Client: The target is a bacterial PIN domain-containing protein.

Target sequence: MNVLLDTNSVLDVLLDRAPCVVEASAVWDACDRGRLVGFLPASTLTDIFSIARRTTDLARAQVAVGLCLAAFAIAPVDRQTLEDATALPGHDFEDNLLVACAIRLGVAAIVTRNGADFAHAPMPVLTPAELMAQL

Starting binder sequence: SNEETAERLEEVISRAERKVEAAREAGDEVKEGMAQRYAAKLGYFLAYVESTPDEESVASVMEFVDRLMTPDDREVEAEITS

Predicted structure:
């Protein structure tokens, strides 16, 4: 089962953000075990670095990117993906880019704790808890 | 020291890479993948340790990396150290 993870689903684990860290960690562990194939858009790694650096420090942010590369598959972001994102009806380009990545990969779900941001997505949008309940 | 930490990481990574090879020869894709991901995570940490002069930062980052180890990572680690 292939899923696309939003930035917060990963940051909740990296930054130990309670209470969300519990269910987000279950998703991360399921990806490691191969029960899920968790994808991150390539652009999400720059967001993770920027937020982790601001929230913690440069050292942790640099290592966090490496840990994500070890744990997750990366959805490419090329010209086609960007053009697809501009054509989507959502009003946040970064959310549209994530949806465009999800469409191109044919993922079974987008994983986010803020499903309203992805109401325009043409596939299921699940919280970490909702995803784990289906496994 | 950072040099001692790097040497220990290199040894653990080497053991994990030997486990990757053994799993590949046995056709065990699950164990191969587990060992590869564990080795890759430590490789990123090793690269940090080799690039920094600051031993206090290494200790802090080590705690960060350890907290983020998954159950699969712990399984690989246990097999390498047994």
């Amino acid at each position: 089962m292939n899923v696309l993870l939003d930035t917060n689903s990963v940051l909740d684990v990296l930054l130990d953000r309670a209470p969300c860290v519990v269910e987000a960690s279950a998703v991360w562990d399921a990806c490691d075990r191969g029960r899920l194939v968790g994808f991150l858009p390539a652009s999400t790694l720059t967001d993770i670095f920027s937020i982790a650096r601001r929230t913690t420090d440069l050292a942790r942010a640099q290592v966090a990117v490496g840990l994500c590369l070890a744990a997750f598959a990366i959805a490419p972001v090329d010209r086609q993906t960007l053009e697809d994102a501009t054509a989507l009806p959502g009003h946040d380009f970064e959310d549209n880019l994530l949806v465009a990545c999800a469409i191109r990969l044919g993922v079974a779900a987008i994983v986010t704790r803020n499903g309203a941001d992805f109401a325009h997505a043409p596939m299921p949008v699940l919280t970490p808890a909702e995803l784990m309940a289906q496994l | 020291s950072n040099e001692e930490t790097a040497e220990r990481l290199e040894e653990v990574i080497s053991r994990a890479e030997r486990k990757v090879e053994a799993a590949r020869e046995a056709g065990d894709e699950v164990k191969e993948g587990m060992a590869q991901r564990y080795a890759a995570k430590l490789g990123y940490f090793l690269a940090y340790v080799e690039s920094t002069p600051d031993e206090e930062s290494v200790a802090s980052v080590m705690e960060f990396v350890d907290r983020l180890m998954t159950p699969d990572d712990r399984e690989v680690e246990a097999e390498i150290t047994s």

Consultant: Every structure and outcome here is computed rather than measured, with each effect drawn from a comparison of predicted complexes.

Client: True or false: the binder mutant Val61→Tyr and the starting design are predicted to bind about equally.

Consultant: False; the mutant is predicted to bind far worse, so valine stays. Val61, on the binder's third helix, rests against the target's Ala59 and Val63. With tyrosine, the binder cannot be placed reliably on the target. A large aromatic ring probably finds no room where a compact hydrophobic side chain fits.

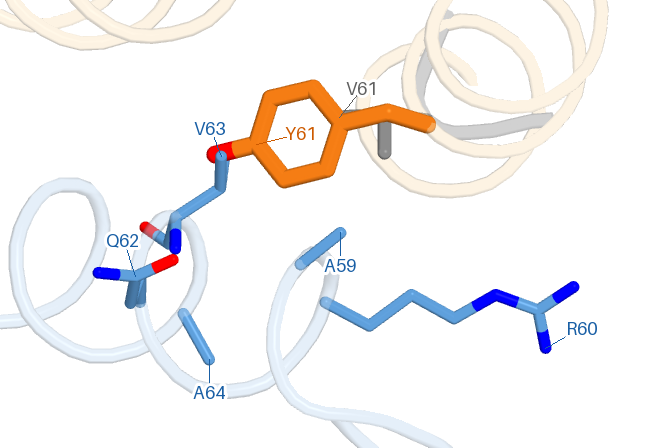
Val61→Tyr is laid onto the earlier design's pose near target Ala59, Arg60 and Val63, with the old side chain gray, the new one orange and target residues blue. Throughout, dashed lines are the polar contacts of just the one model drawn; the text counts only contacts that most of the models share.

Client: Is the predicted effect of Arg37→Met/Leu68→Lys on affinity positive, negative or null?

Consultant: Strongly negative, and the pair is dropped. Arg37, on the binder's second helix, hydrogen-bonds to the backbone of target Asp32, while Leu68, on its third, nestles against target Val13, Leu14 and Leu67. The mutant has no dependable pose. Methionine cannot donate that bond, and lysine brings charge to a greasy patch, so either could be responsible.

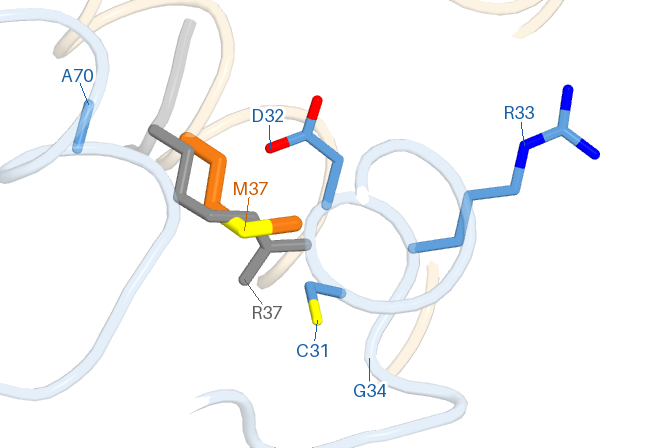
Arg37→Met is shown with target Cys31, Asp32, Arg33, Gly34 and Ala70.

Client: Is it correct to say that Phe45→Val outperforms the starting design in predicted binding?

Consultant: Correct, and it becomes the best design so far. Phe45, on the second helix, has no stable contact with the target, and valine only grazes target Val63. Elsewhere, binder Arg37 and Thr70 gain contacts with target Arg33 and Asp29, respectively. The benefit may be indirect, with a smaller side chain letting the binder settle differently.

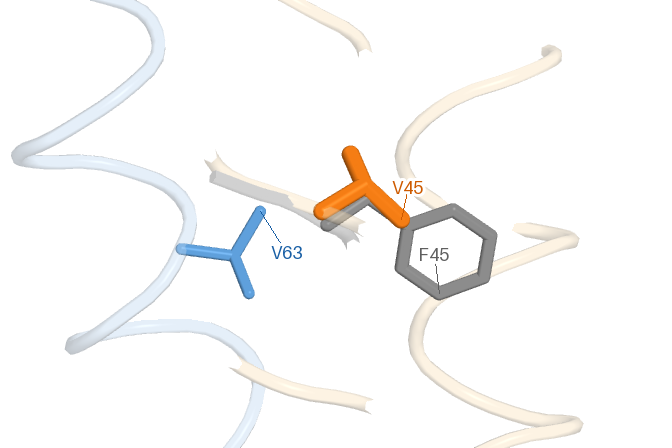
Phe45→Val is shown with target Val63.

Client: If we add Asp72→Glu, do we lose predicted affinity?

Consultant: No, the prediction is a large gain, and this replacement is carried forward. On the binder's fourth helix, either acid forms a salt bridge with target Arg33. The longer glutamate also lies against target Asp29 and Asp32, despite their like charges. Binder Met34 now meets target Arg33, and binder Ala40 and Tyr44 reach target Ala70. The added packing may outweigh the repulsion and the contacts lost elsewhere.

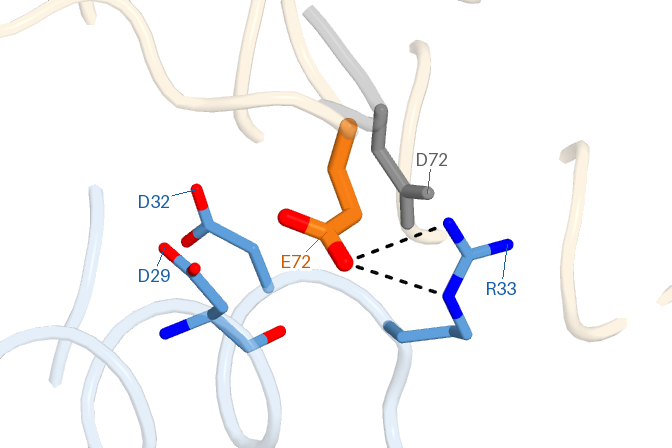
Asp72→Glu is shown with target Asp29, Asp32 and Arg33.

Client: Does Met34→Arg do anything to binding at all?

Consultant: Yes, it greatly weakens predicted binding, so methionine stays. Met34, on the second helix, leans on target Arg33, whereas arginine only skims that residue and neighbouring Asp32. The likely costs are lost packing and a positive charge beside another arginine.

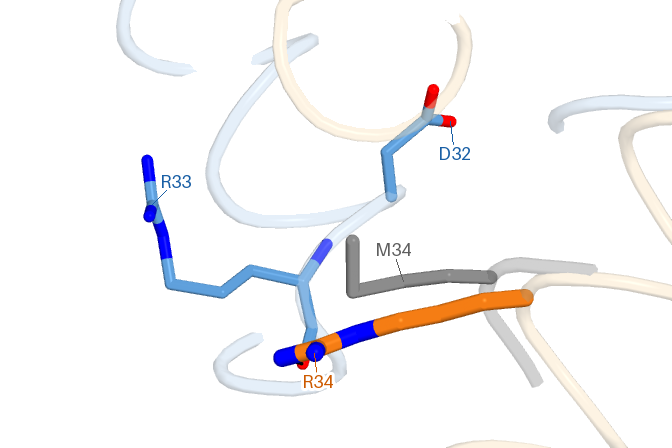
Met34→Arg is shown with target Asp32 and Arg33.

Client: True or false: Glu72→Asn and the best design so far bind about equally.

Consultant: True, as modelled, and glutamate is retained. Asparagine gives up the salt bridge to target Arg33 but escapes the repulsion from the nearby acids. It still touches target Asp32 and Arg33, and its backbone hydrogen-bonds to target Asp29. The salt bridge therefore looks dispensable.

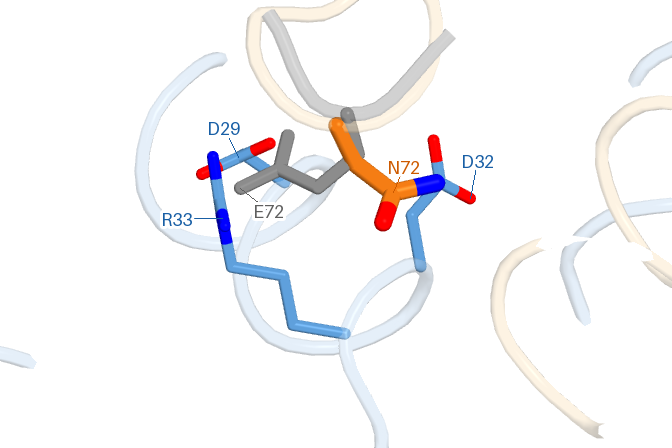
Glu72→Asn is shown with target Asp29, Asp32 and Arg33.

Client: Is the effect of Glu72→Phe positive, negative or null?

Consultant: Strongly negative for predicted affinity, so it is set aside. Phenylalanine loses the salt bridge, touches target Asp32 and Arg33, and makes a backbone hydrogen bond to target Asp29, just as asparagine does. Those contacts don't explain the difference, though a bulky nonpolar ring may be poorly suited to such a charged surface.

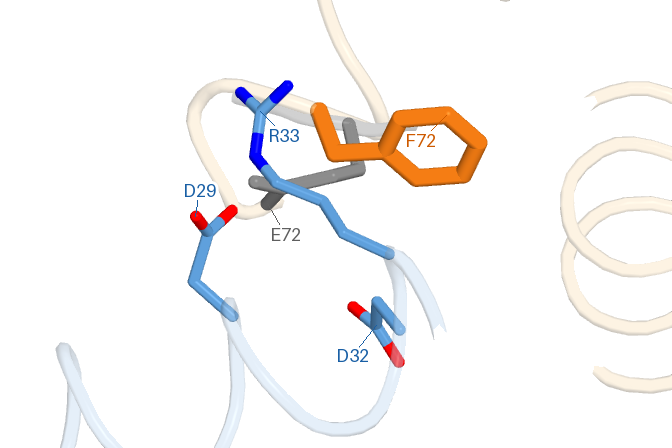
Glu72→Phe is shown with target Asp29, Asp32 and Arg33.

Client: Is it correct that Tyr48→Val/Glu72→Ala outperforms the best design so far?

Consultant: Correct; it is predicted to bind better, and both replacements are kept. Val48, on the second helix, preserves tyrosine's contacts with target Ala59 and Val63 and adds Gln62. Binder Ala72 sheds both the salt bridge and the repulsion, stays against target Asp32 and Arg33, and bonds through its backbone to target Asp29. Neither replacement appears alone, so the credit can't be divided.

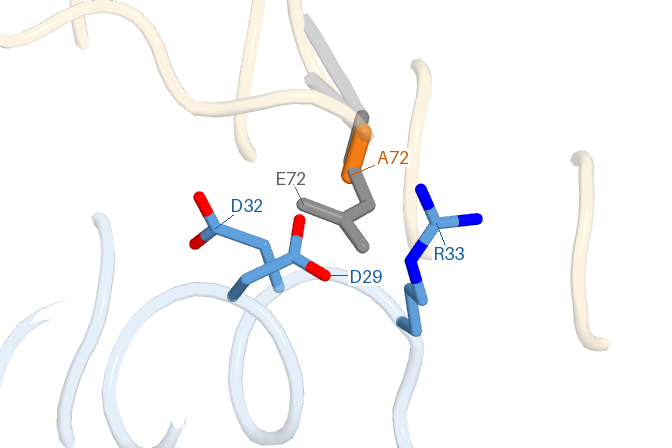
Glu72→Ala is shown with target Asp29, Asp32 and Arg33.

Client: If we make Asp73→Asn, do we lose affinity?

Consultant: No, predicted affinity holds about level, and aspartate remains. Asp73, on the binder's fourth helix, sits near the like charge of target Asp32, and asparagine turns that encounter into a hydrogen bond. The chemistry looks attractive, yet it brings no clear gain.

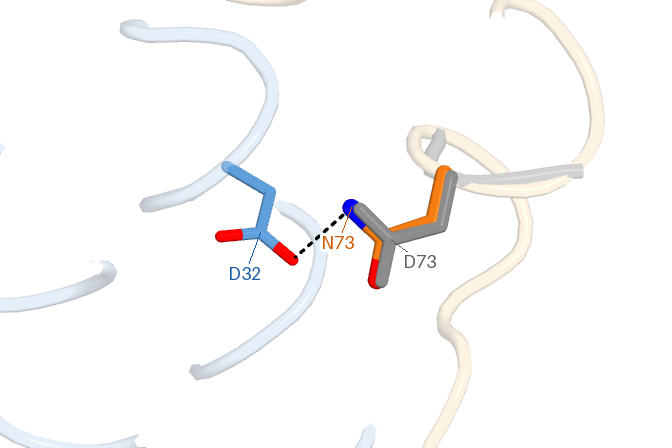
Asp73→Asn is shown with target Asp32.

Client: Does Val30→Gln/Asp73→Lys do anything to binding?

Consultant: Yes, it weakens computed binding and is not kept. At position 30 on the second helix, either residue only brushes target Arg33. Lys73 might be expected to pair with target Asp32, but it finds no lasting partner. Binder Thr70 also loses its packing against target Trp28 and Asp29, which may contribute, though neither replacement can be singled out.

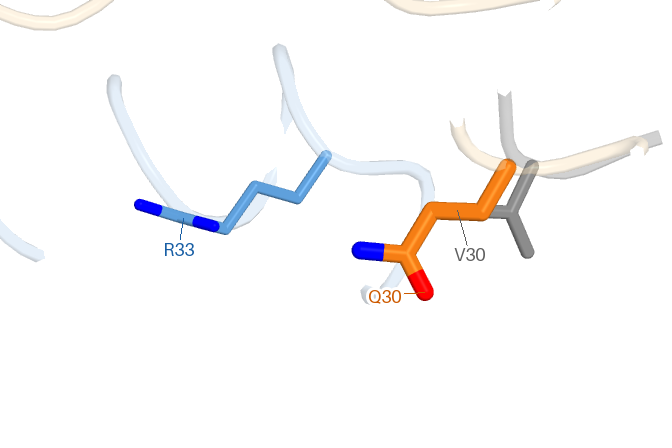
Val30→Gln is shown with target Arg33.

Client: True or false: Gly33→Glu/Glu50→Arg binds about as well as the best design so far.

Consultant: True, the predictions are about equal, and the design is unchanged. Both positions are on the second helix. Glu33 just reaches target Gly34, where glycine makes no firm contact, and position 50 stays out of the interface with either charge. Both appear peripheral.

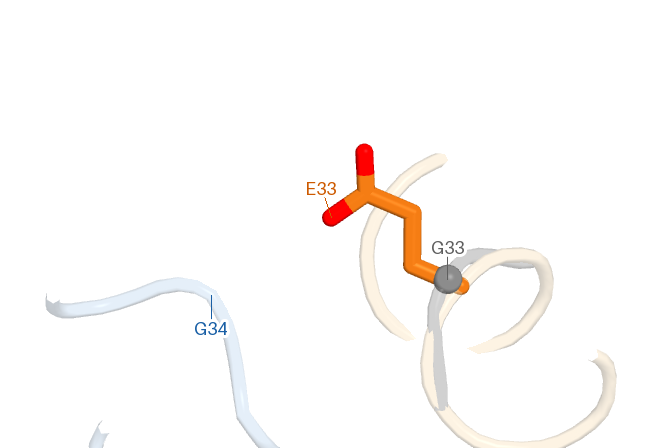
Gly33→Glu is shown with target Gly34.

Client: Is the effect of Met34→Asp on affinity positive, negative or null?

Consultant: Negative in the prediction, so Met34 stays. Aspartate could in principle attract target Arg33, but it hardly reaches that residue, and binder Ala40 and Tyr44 lose touch with target Ala70. Since both charges do worse here, methionine's long, uncharged packing surface is probably what counts.

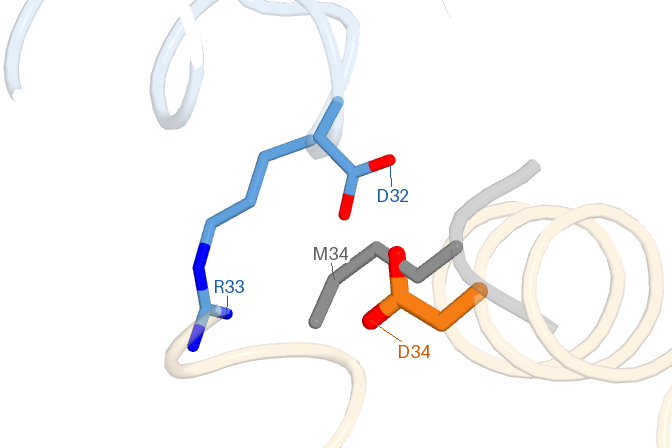
Met34→Asp is shown with target Asp32 and Arg33.

Client: Is it correct that Arg67→Glu outperforms the best design so far?

Consultant: Incorrect; predicted binding is on par, and arginine is retained. Arg67, on the third helix, hydrogen-bonds to the backbone of target Val13 and Leu14 and lies against Asp16. Glutamate loses all of that. Meanwhile, target Arg60 gains hydrogen bonds from binder Ser60 and a salt bridge with binder Glu63, which may compensate.

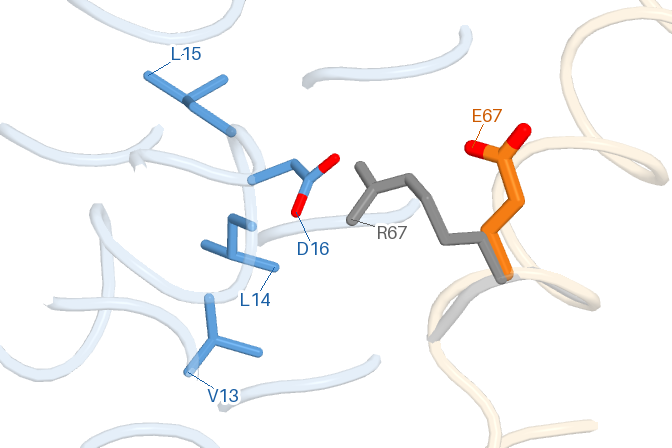
Arg67→Glu is shown with target Val13, Leu14, Leu15 and Asp16.

Client: If we make Val30→Leu/Asp73→Pro, do we lose affinity?

Consultant: Yes, predicted affinity falls sharply, and the pair is discarded. Leu30, like valine, makes only glancing contact around target Arg33. Pro73 removes the repulsion with target Asp32, but binder Thr70 loses its hydrogen bond to that residue and its packing against target Trp28 and Asp29. Proline may distort the fourth helix and the loop before it, although its effect isn't isolated.

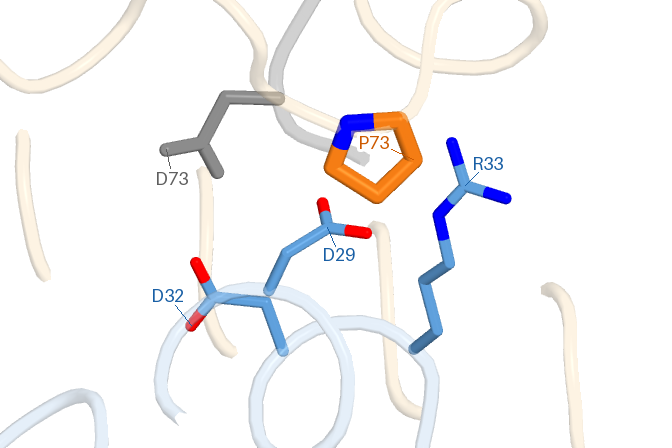
Asp73→Pro is shown with target Asp29, Asp32 and Arg33, with the old binder laid onto the new pose.

Client: Does Tyr44→Leu/Thr52→Leu change binding at all?

Consultant: Yes, modelled binding weakens, so neither is adopted. Tyr44, on the second helix, spans target Gly66, Leu69 and Ala70, while leucine reaches only Gly66. In a binder loop, Leu52 meets target Ala59 more fully than threonine does. However, binder Val61 parts from target Val63, and binder Phe64 from target Leu14. Either replacement could be behind the decline.

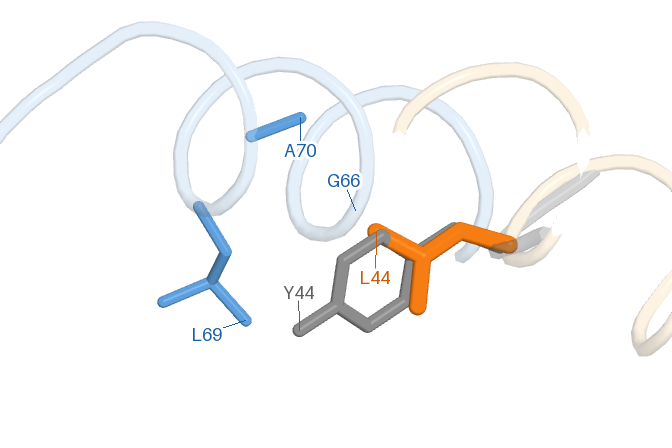
Tyr44→Leu is shown with target Gly66, Leu69 and Ala70.

Client: True or false: Tyr44→Lys and the best design so far bind about equally.

Consultant: True, by prediction, and tyrosine stays. Lysine also keeps only the contact with target Gly66, so losing target Leu69 and Ala70 here need not be costly. That suggests the previous mutant suffers from something else, perhaps leucine's branched shape or the replacement at position 52.

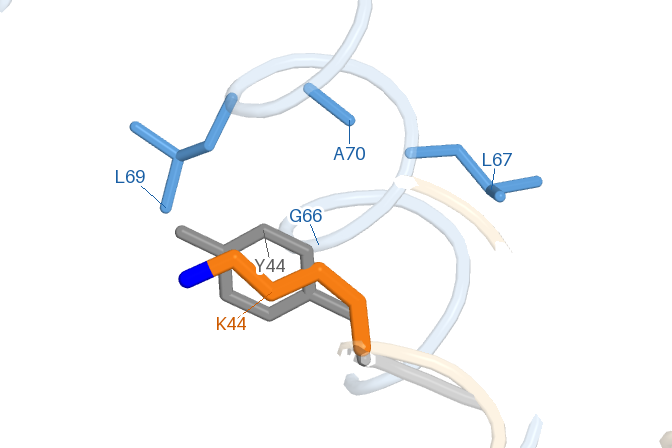
Tyr44→Lys is shown with target Gly66, Leu67, Leu69 and Ala70.

Client: Is the effect of Ser60→Trp/Arg67→Phe positive, negative or null?

Consultant: About null for predicted affinity, so the pair is left out. On the third helix, tryptophan lies against target Arg60, which serine scarcely reaches. Binder Phe67 keeps the contact with target Asp16 but cannot make arginine's hydrogen bonds. A gain and a loss may cancel, or both may be small.

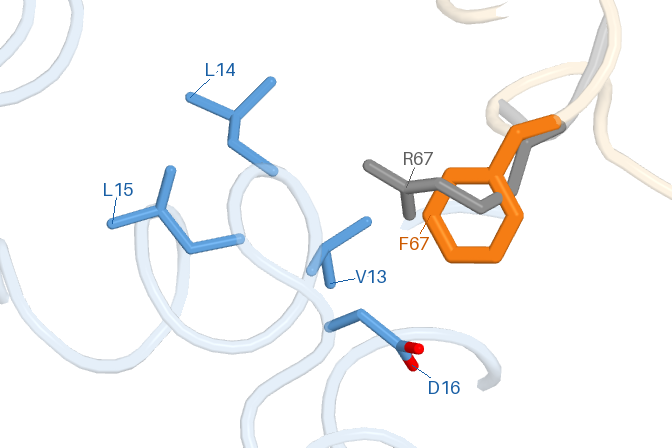
Arg67→Phe is shown with target Val13, Leu14, Leu15 and Asp16.

Client: Is it correct that Ala40→Phe outperforms the best design so far?

Consultant: Incorrect; expected binding is on par, and alanine stays. Either side chain, on the second helix, touches only target Ala70. The ring seems to fit without finding any new partner.

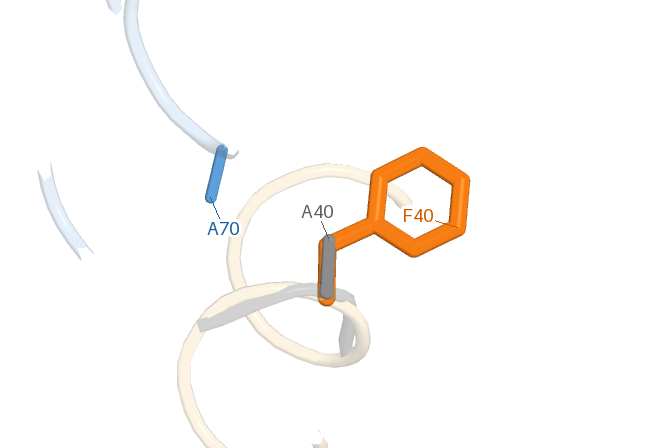
Ala40→Phe is shown with target Ala70.

Client: Which design ranks best overall?

Consultant: The one carrying Phe45→Val/Tyr48→Val/Asp72→Ala relative to the start. It is predicted to bind far better than the starting design, with a confidently modelled interface.

Its sequence is: SNEETAERLEEVISRAERKVEAAREAGDEVKEGMAQRYAAKLGYVLAVVESTPDEESVASVMEFVDRLMTPADREVEAEITS

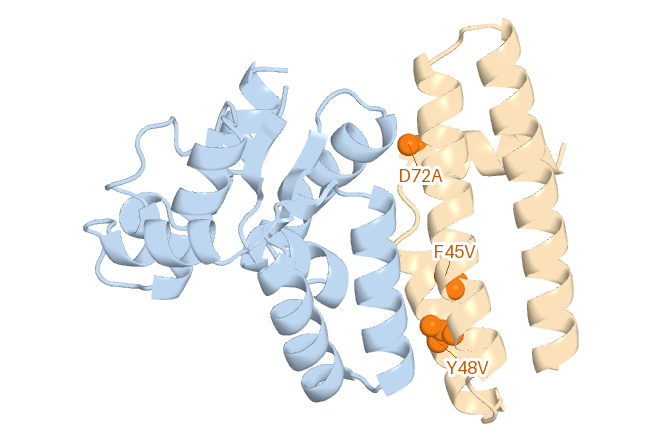
The whole final complex is shown with the target pale blue, the binder pale orange and the side chains that differ from the start as orange spheres.

Client: What does this target want from a binder?

Consultant: The predictions favor well-fitted hydrophobic side chains over its nonpolar surface. Binder Val48 and Val61 cover target Ala59 and Val63, while binder Phe64 and Leu68 meet the patch around target Leu14. Valine does better than the aromatic alternative at binder positions 45 and 61.

At the target's charged patch of Asp29, Asp32 and Arg33, the favored design uses binder Met34 for packing, Arg37 and Thr70 for hydrogen bonds, and Lys41 and Glu75 for salt bridges. Binder position 72 does well with glutamate, asparagine or, alongside Val48, alanine. The roles of binder Lys41, Phe64, Thr70 and Glu75 rest on modelled contacts alone, and positions 40, 44 and 67 tolerate some quite different side chains.

On the binder, the predictions argue against tyrosine at 61, either charge at 34, and aspartate or phenylalanine at 72. They also suggest caution with lysine at 68, methionine at 37, and proline or lysine at 73, though that evidence comes only from paired replacements.